Mutational trials of a minibinder against endoribonuclease YbeY

The target is endoribonuclease YbeY from Mycoplasmatota: MENNLNLCNQTNYRFRYKKDFQNILDEIALFFKEKLPLELDLNIVDNILIKKISKQYYKKDKETDVLSFPSELANMKNALGFFHIGEIFLNYEKVILQAKEYNHSLKREFCYLFTHGIIHLYGYDHVKENEAKEMNAIVESIMQKLNIKRRK

The starting design is a 71-residue minibinder: MTELEKEVVAFLNEYSDNAEVMLAYFYSLSKEELYDFVVALRRVSEQGGSEMKRKVKAAYRAVARRAYRPN

Here is the predicted structure of the unmutated complex.
Amino acid sequence: MENNLNLCNQTNYRFRYKKDFQNILDEIALFFKEKLPLELDLNIVDNILIKKISKQYYKKDKETDVLSFPSELANMKNALGFFHIGEIFLNYEKVILQAKEYNHSLKREFCYLFTHGIIHLYGYDHVKENEAKEMNAIVESIMQKLNIKRRK
Amino acid sequence: MTELEKEVVAFLNEYSDNAEVMLAYFYSLSKEELYDFVVALRRVSEQGGSEMKRKVKAAYRAVARRAYRPN
């Protein structure tokens, strides 16, 4: 059983972390004990494109770091034989700024936001305190298993 | 091949390169009609060659995006 990350880089920046993201997707499948192969669409985007998407679907004309969209196919996983969990848009330019601001490596920041975006697709919500703590624990567990460390 | 599967093949041949048209069509379907269409997509993909599998993947992406409801 092989999980499938469908990556599309819509920027002129080189994206170097596809293997790390595949490892994250595989660990998430193990963590949730998934019985069907996962499918995820990932778009690496710039500020201009993510603002357009955010305005269209959230009526917000602002830069953001990550957008996560659930999939209509998720409800059909048993009929399909695979679990399409959703689509993620990651803002390369915002990630660069955030990595510098938080003194994280670019790898750590990308991997954190990607993992966070997927956990959101599983229905976790930051609004409820107990769900936010559980969500953060899951994300950190995945980071630790993959030895993705913060910079000193 | 079922009649629906034949319709799916015709749909893909005409529209698989136009995500906006496919999405608009999928918005017009009931949940039951969408489910039947998706099952037919899977069967068409299983029976088809690489080009048909590519068209089915484009349609899956459009179906997935039906959940993206504009405000």

All structures and binding outcomes described here come from computational prediction, not from measurement.

The first trial makes Lys57Val, Arg65Gln and Ala67Asn in the binder's fourth helix. Lys57 grazes the target's Asn4, Arg65 forms a salt bridge with its Glu87, and Ala67 rests against its Ser71 and Glu72. Predicted affinity falls sharply, and no reliable bound structure emerges. Glutamine cannot replace the charge of Arg65, which may contribute, although the mutations cannot be judged separately.

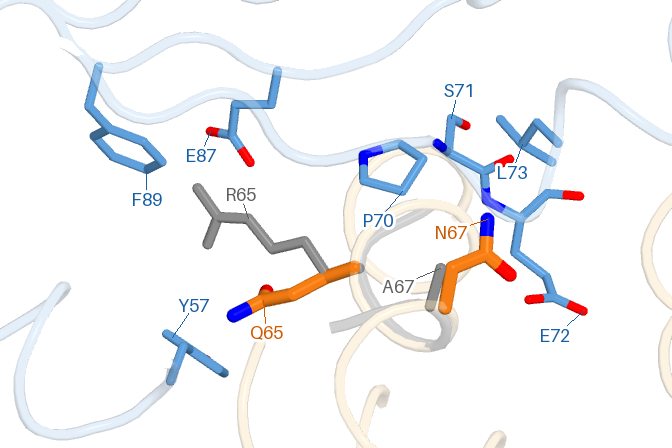
Ala67Asn and Arg65Gln are laid onto the earlier pose near target Ser71, Glu72 and Glu87, with old side chains gray, new ones orange and target residues blue. In every panel, a dashed line is a polar contact in that particular model; some don't hold up in repeat predictions, and the text doesn't count them.

The second trial applies Arg61Asn, Ala64Leu and Arg65His to the starting design. Arg61 pairs with the target's Asp41 and Glu87, and Arg65 with Glu87. Ala64 touches target Leu73 and shares a backbone-to-backbone hydrogen bond with Glu72. Predicted binding is much weaker, with no dependable placement of the binder. Both arginines facing this acidic patch are gone, and leucine may be too bulky where the backbones meet.

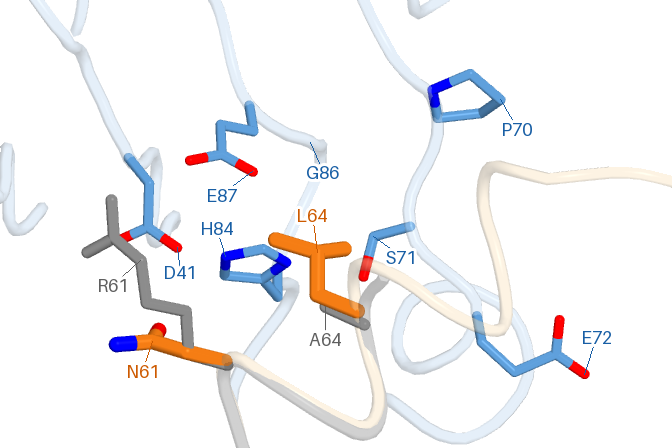
Ala64Leu and Arg61Asn are laid onto the earlier pose near target Asp41, Glu72 and Glu87.

Next come Val38Ile, Ala64Asp and Ala67Asp. Val38, in the binder's third helix, nestles against the target's Leu73, Met76 and Leu80, while both alanines lie by its Glu72. The combination is predicted to be strongly deleterious, and the complex is left uncertain. Placing carboxylates beside a glutamate probably causes repulsion, which could mask any effect of the isoleucine.

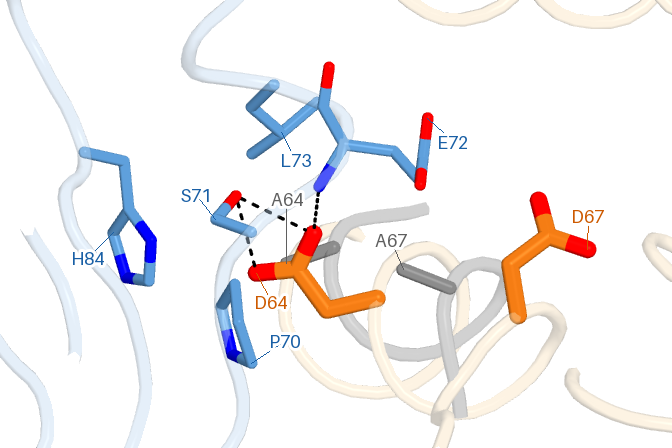
Ala64Asp and Ala67Asp are shown with target Ser71, Glu72 and Leu73.

The fourth trial combines Arg42Tyr, Arg66Glu and Tyr68Phe. Arg42 hydrogen-bonds to the backbone of target Ala79 and leans on Leu80, and Arg66 lies against target Glu72. Tyr68 contacts the target's Tyr57, Phe69 and Glu87, hydrogen-bonding to the last. Predicted affinity decreases, and the binder's position is unresolved. Reversing the charge beside Glu72 and removing the hydroxyl of Tyr68 are both plausible costs.

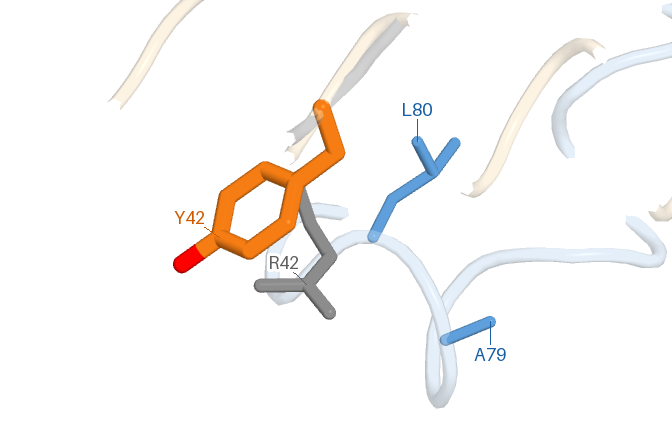
Arg42Tyr is laid onto the earlier pose beside target Ala79 and Leu80.

The fifth trial makes Arg42Lys alone, at the residue that meets the target's Ala79 backbone and Leu80. Predicted affinity rises, and this becomes the best design so far. Lysine keeps both the hydrogen bond and the packing, as suits another long chain with a charged tip. The contacts do not explain its advantage.

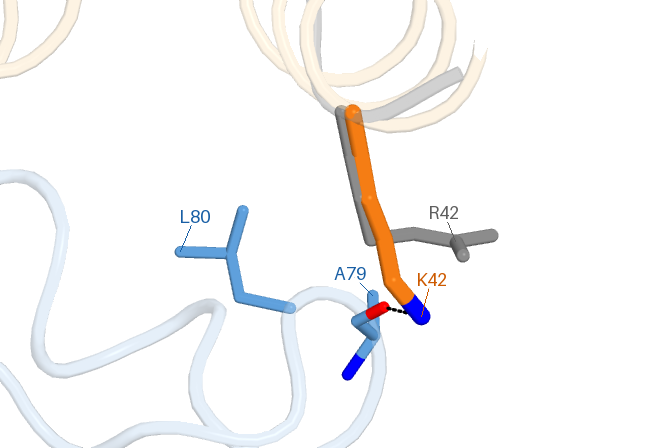
Arg42Lys is shown with target Ala79 and Leu80.

With Lys42 in place, the sixth trial adds Val39Phe, Tyr60Leu and Val63Arg. Val39 only brushes the target's Ala79, Tyr60 covers its Leu73, Leu80 and Phe82, and Val63 touches its Leu73. Predicted binding is far weaker, and no trustworthy complex forms. A charged arginine against Leu73 may be unwelcome, and the larger ring at 39 or smaller side chain at 60 could also disturb the fit.

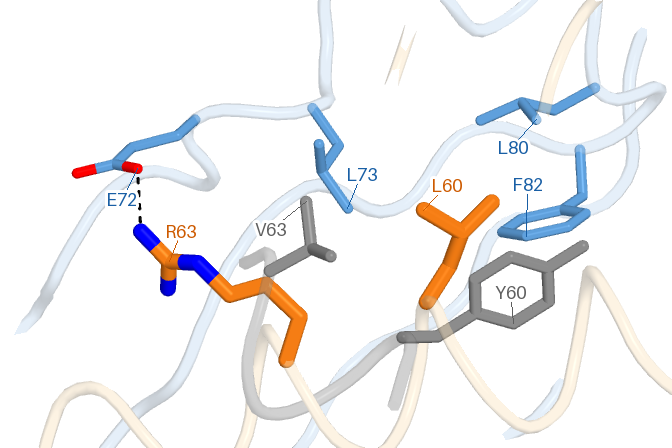
Tyr60Leu and Val63Arg are shown with target Glu72, Leu73, Leu80 and Phe82.

The seventh trial makes Lys42Met, Lys57Tyr and Arg66Lys. In the best design so far, Lys42 bonds to the target's Ala79 backbone and touches Leu80, Lys57 hydrogen-bonds to its Asn6, and Arg66 lies along its Glu72. Predicted affinity drops steeply, without a credible binding arrangement. Methionine cannot supply the side-chain hydrogen bond at 42, and losing both lysines removes positive charge, though the cause is not isolated.

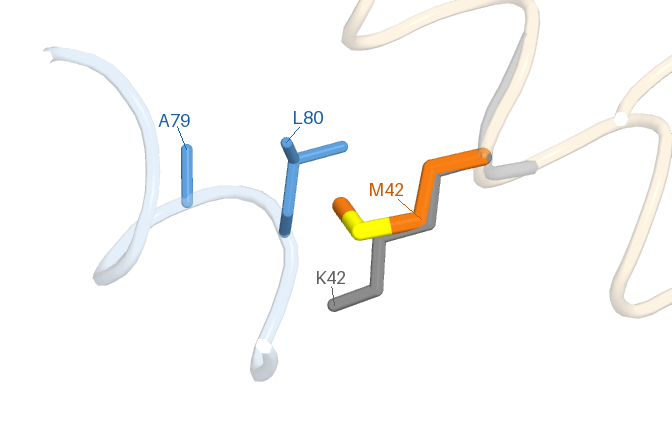
Lys42Met is laid onto the earlier pose beside target Ala79 and Leu80.

Ala67Gly then removes the methyl group that rests on the target's Ser71 and Glu72. The mutation is predicted to be roughly neutral, and alanine is retained. Glycine keeps only a faint contact with Glu72, which suggests that the methyl group contributes little here.

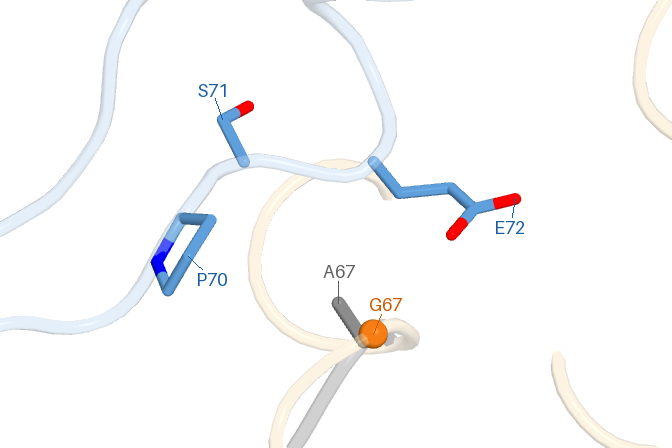
Ala67Gly is shown with target Pro70, Ser71 and Glu72.

The ninth trial is Leu34Gln, at a third-helix residue that sits against the target's Glu72 and Met76. Predicted affinity decreases greatly, and the binder can no longer be placed with confidence. Since nothing else changes, the loss belongs to this mutation. A polar amide is probably a poor substitute for leucine against methionine, and it may also loosen the binder's own packing.

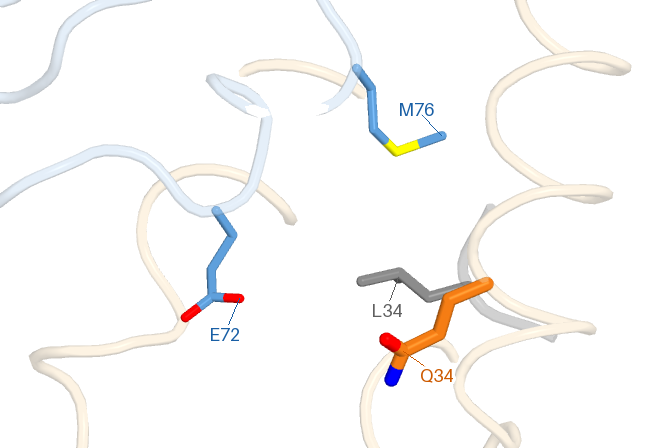
Leu34Gln is shown with target Glu72 and Met76.

The tenth trial brings together Tyr60Leu, Tyr68Trp and Pro70Lys. Tyr60 spans the target's Leu73, Leu80 and Phe82. Tyr68 touches target Tyr57 and Phe69 and hydrogen-bonds to Glu87, while the binder's Pro70 also touches Tyr57. Predicted binding is stronger, and all three mutations are carried forward.

Trp68 lies against the target's Tyr57, Phe69, Glu87 and Phe89 and hydrogen-bonds to the backbone of target Pro70, which the binder's Ala67 now also touches. Leu60 keeps only Leu73, Lys70 skims target Glu72, and Lys42 loses its hydrogen bond. The broad indole ring, suited to aromatic neighbors, is the likeliest source of the gain, but it is not tested alone. Leucine at 60 is evidently tolerable in this setting, so it need not have caused the sixth trial's loss.

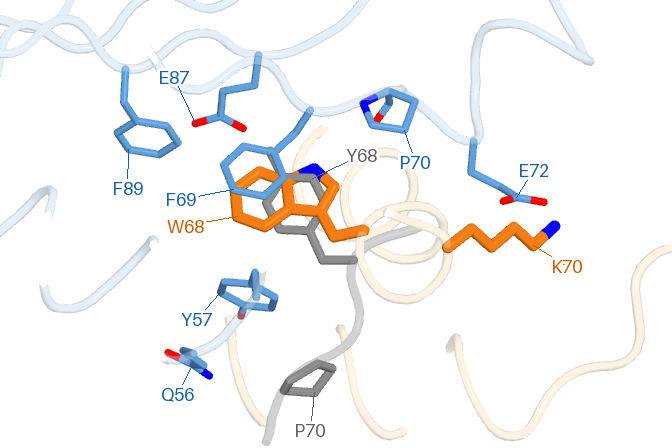
Tyr68Trp and Pro70Lys are shown with target Tyr57, Phe69, Pro70, Glu72, Glu87 and Phe89.

The eleventh trial makes Leu34Gln, Arg66Ser and Ala67Met. Leu34 contacts the target's Glu72 and Met76, Arg66 its Glu72, and Ala67 its Pro70, Ser71 and Glu72. The set is predicted to be highly deleterious. Gln34 hardly reaches Met76, Ser66 hardly reaches Glu72, and Met67 keeps only Pro70.

Elsewhere in the binder, Tyr35 leaves target Met76, Val38 leaves Leu73, and Trp68 loses its hydrogen bond. In exchange, Phe26 meets target Met76, Val39 meets Ala79, and Lys42 bonds to the Leu80 backbone. The binder appears to slip across the target, and Leu34Gln, already costly alone, could account for much of the loss.

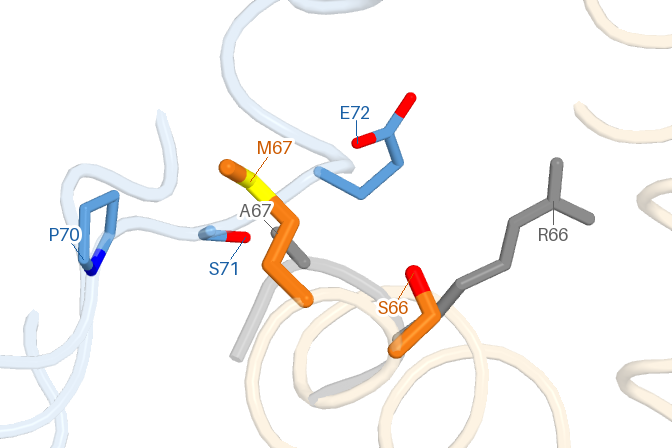
Ala67Met and Arg66Ser are shown with target Pro70, Ser71 and Glu72.

Tyr35Leu, Arg66Tyr and Trp68Leu make up the twelfth trial. Tyr35 rests on the target's Met76 and Ala79, Arg66 on its Glu72, and Trp68 among its Tyr57, Phe69, Glu87 and Phe89. Predicted affinity falls by a wide margin, leaving no well-defined complex. Leucine offers neither the area nor the hydrogen-bond donor of tryptophan, and the other mutations remove a ring and a positive charge that may also matter.

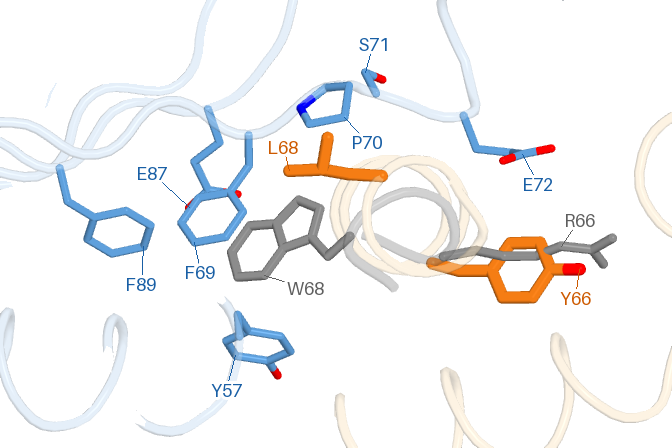
Trp68Leu and Arg66Tyr are laid onto the earlier pose near target Tyr57, Phe69, Glu72 and Phe89.

The thirteenth trial makes Leu34Arg, Leu60Val and Arg66Lys. Leu34 touches the target's Glu72 and Met76, Leu60 its Leu73, and Arg66 its Glu72. Predicted binding is much weaker, and the docking is unreliable. Although arginine could in principle pair with Glu72, the result agrees with the glutamine variants in suggesting that position 34 needs a nonpolar residue. The shorter valine may also fall short of Leu73.

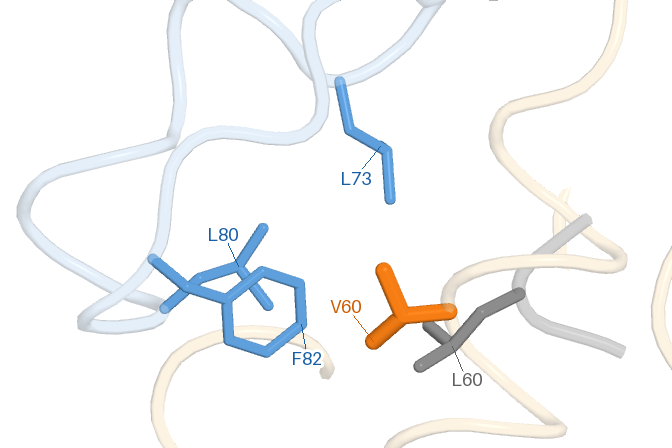
Leu60Val is shown with target Leu73, Leu80 and Phe82.

Lys42His, Ala64Gly and Ala67Ile follow. Lys42 lies on the target's Ala79 and Leu80, Ala64 touches its Leu73 and bonds to the Glu72 backbone, and Ala67 meets its Pro70, Ser71 and Glu72. A large decrease in affinity is predicted, with no convincing bound structure. Glycine may destabilize the helix where the backbones meet, isoleucine may crowd the target, and histidine lacks the reach of lysine.

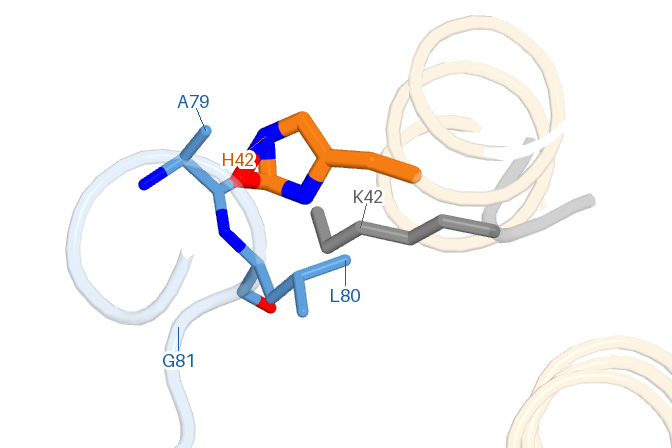
Lys42His is shown with target Ala79, Leu80 and Gly81.

The fifteenth trial is Lys57Ile alone, at a binder residue that now only grazes the target's Asn6. Predicted affinity falls sharply. Ile57 makes no lasting contact, and farther along the helix Arg66 loses target Glu72 and Ala67 loses target Pro70. So light an original contact does not explain the size of the loss. Lysine may help through its charge or its compatibility with a helix, which would also fit the earlier valine and tyrosine variants.

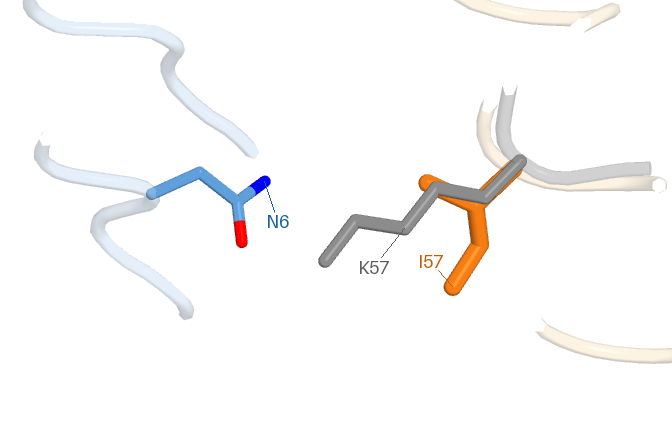
Lys57Ile is shown with target Asn6.

The sixteenth trial makes Lys31Asp, Ser50Lys and Ala64Ser. Neither Lys31 nor Ser50 steadily touches the target, while Ala64 contacts its Leu73 and bonds to the Glu72 backbone. Predicted affinity increases, and all three mutations are kept. Ser64 preserves both interactions and adds contact with target Ser71. Nearby, Arg66 gains a salt bridge and Ala67 a backbone hydrogen bond, both with target Glu72.

Lys50 stays clear of the target, and Asp31 brings a like charge near Glu72, normally a liability. Serine may be small enough to fit while seating the helix more snugly, though the gain cannot be assigned to it alone.

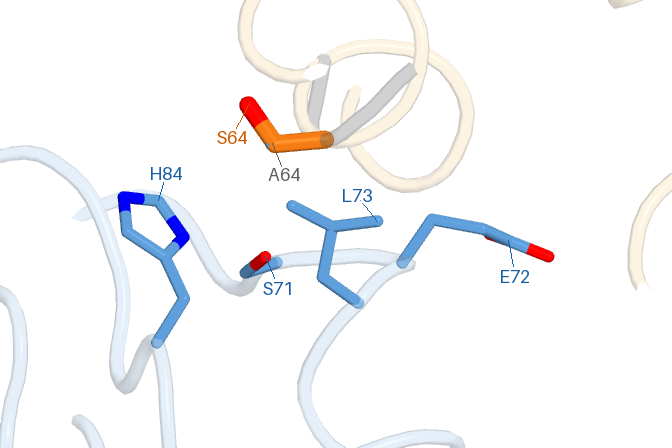
Ala64Ser is shown with target Ser71, Glu72, Leu73 and His84.

This variant is the best overall, with a confidently modelled interface and far stronger predicted binding than the starting design. It carries Lys31Asp, Arg42Lys, Ser50Lys, Tyr60Leu, Ala64Ser, Tyr68Trp and Pro70Lys.

Its sequence is: MTELEKEVVAFLNEYSDNAEVMLAYFYSLSDEELYDFVVALKRVSEQGGKEMKRKVKAALRAVSRRAWRKN

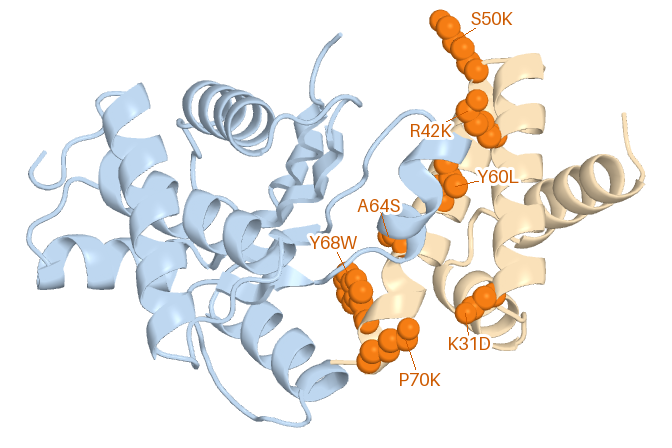
The final complex is shown with the target pale blue, the binder pale orange and side chains that differ from the start as orange spheres.

Against this target, the predictions favor a nonpolar face over the helix bearing Leu73, Met76, Ala79 and Leu80, supplied by the binder's Leu34, Tyr35, Val38, Leu60 and Val63. Leucine at 34 has the most direct support, and lysine is preferred to arginine at neighboring position 42. They also favor a large aromatic residue at 68, tryptophan in the best design, against the target's Tyr57, Phe69 and Phe89.

Where the binder meets the target's Pro70 to Glu72, the predictions favor small residues, serine at 64 and alanine at 67, leaving room for backbone hydrogen bonds. Positive charge complements the acidic sites, with binder Arg61 and Arg65 facing target Glu87 and Arg66 facing Glu72. Lysine is worth keeping at binder position 57 despite its slight contact.

The clearest changes to avoid are glutamine at 34 and isoleucine at 57. Bulky or acidic residues at 64 and 67, and removal of the interface arginines, also look unfavorable, although that evidence comes only from combined mutations.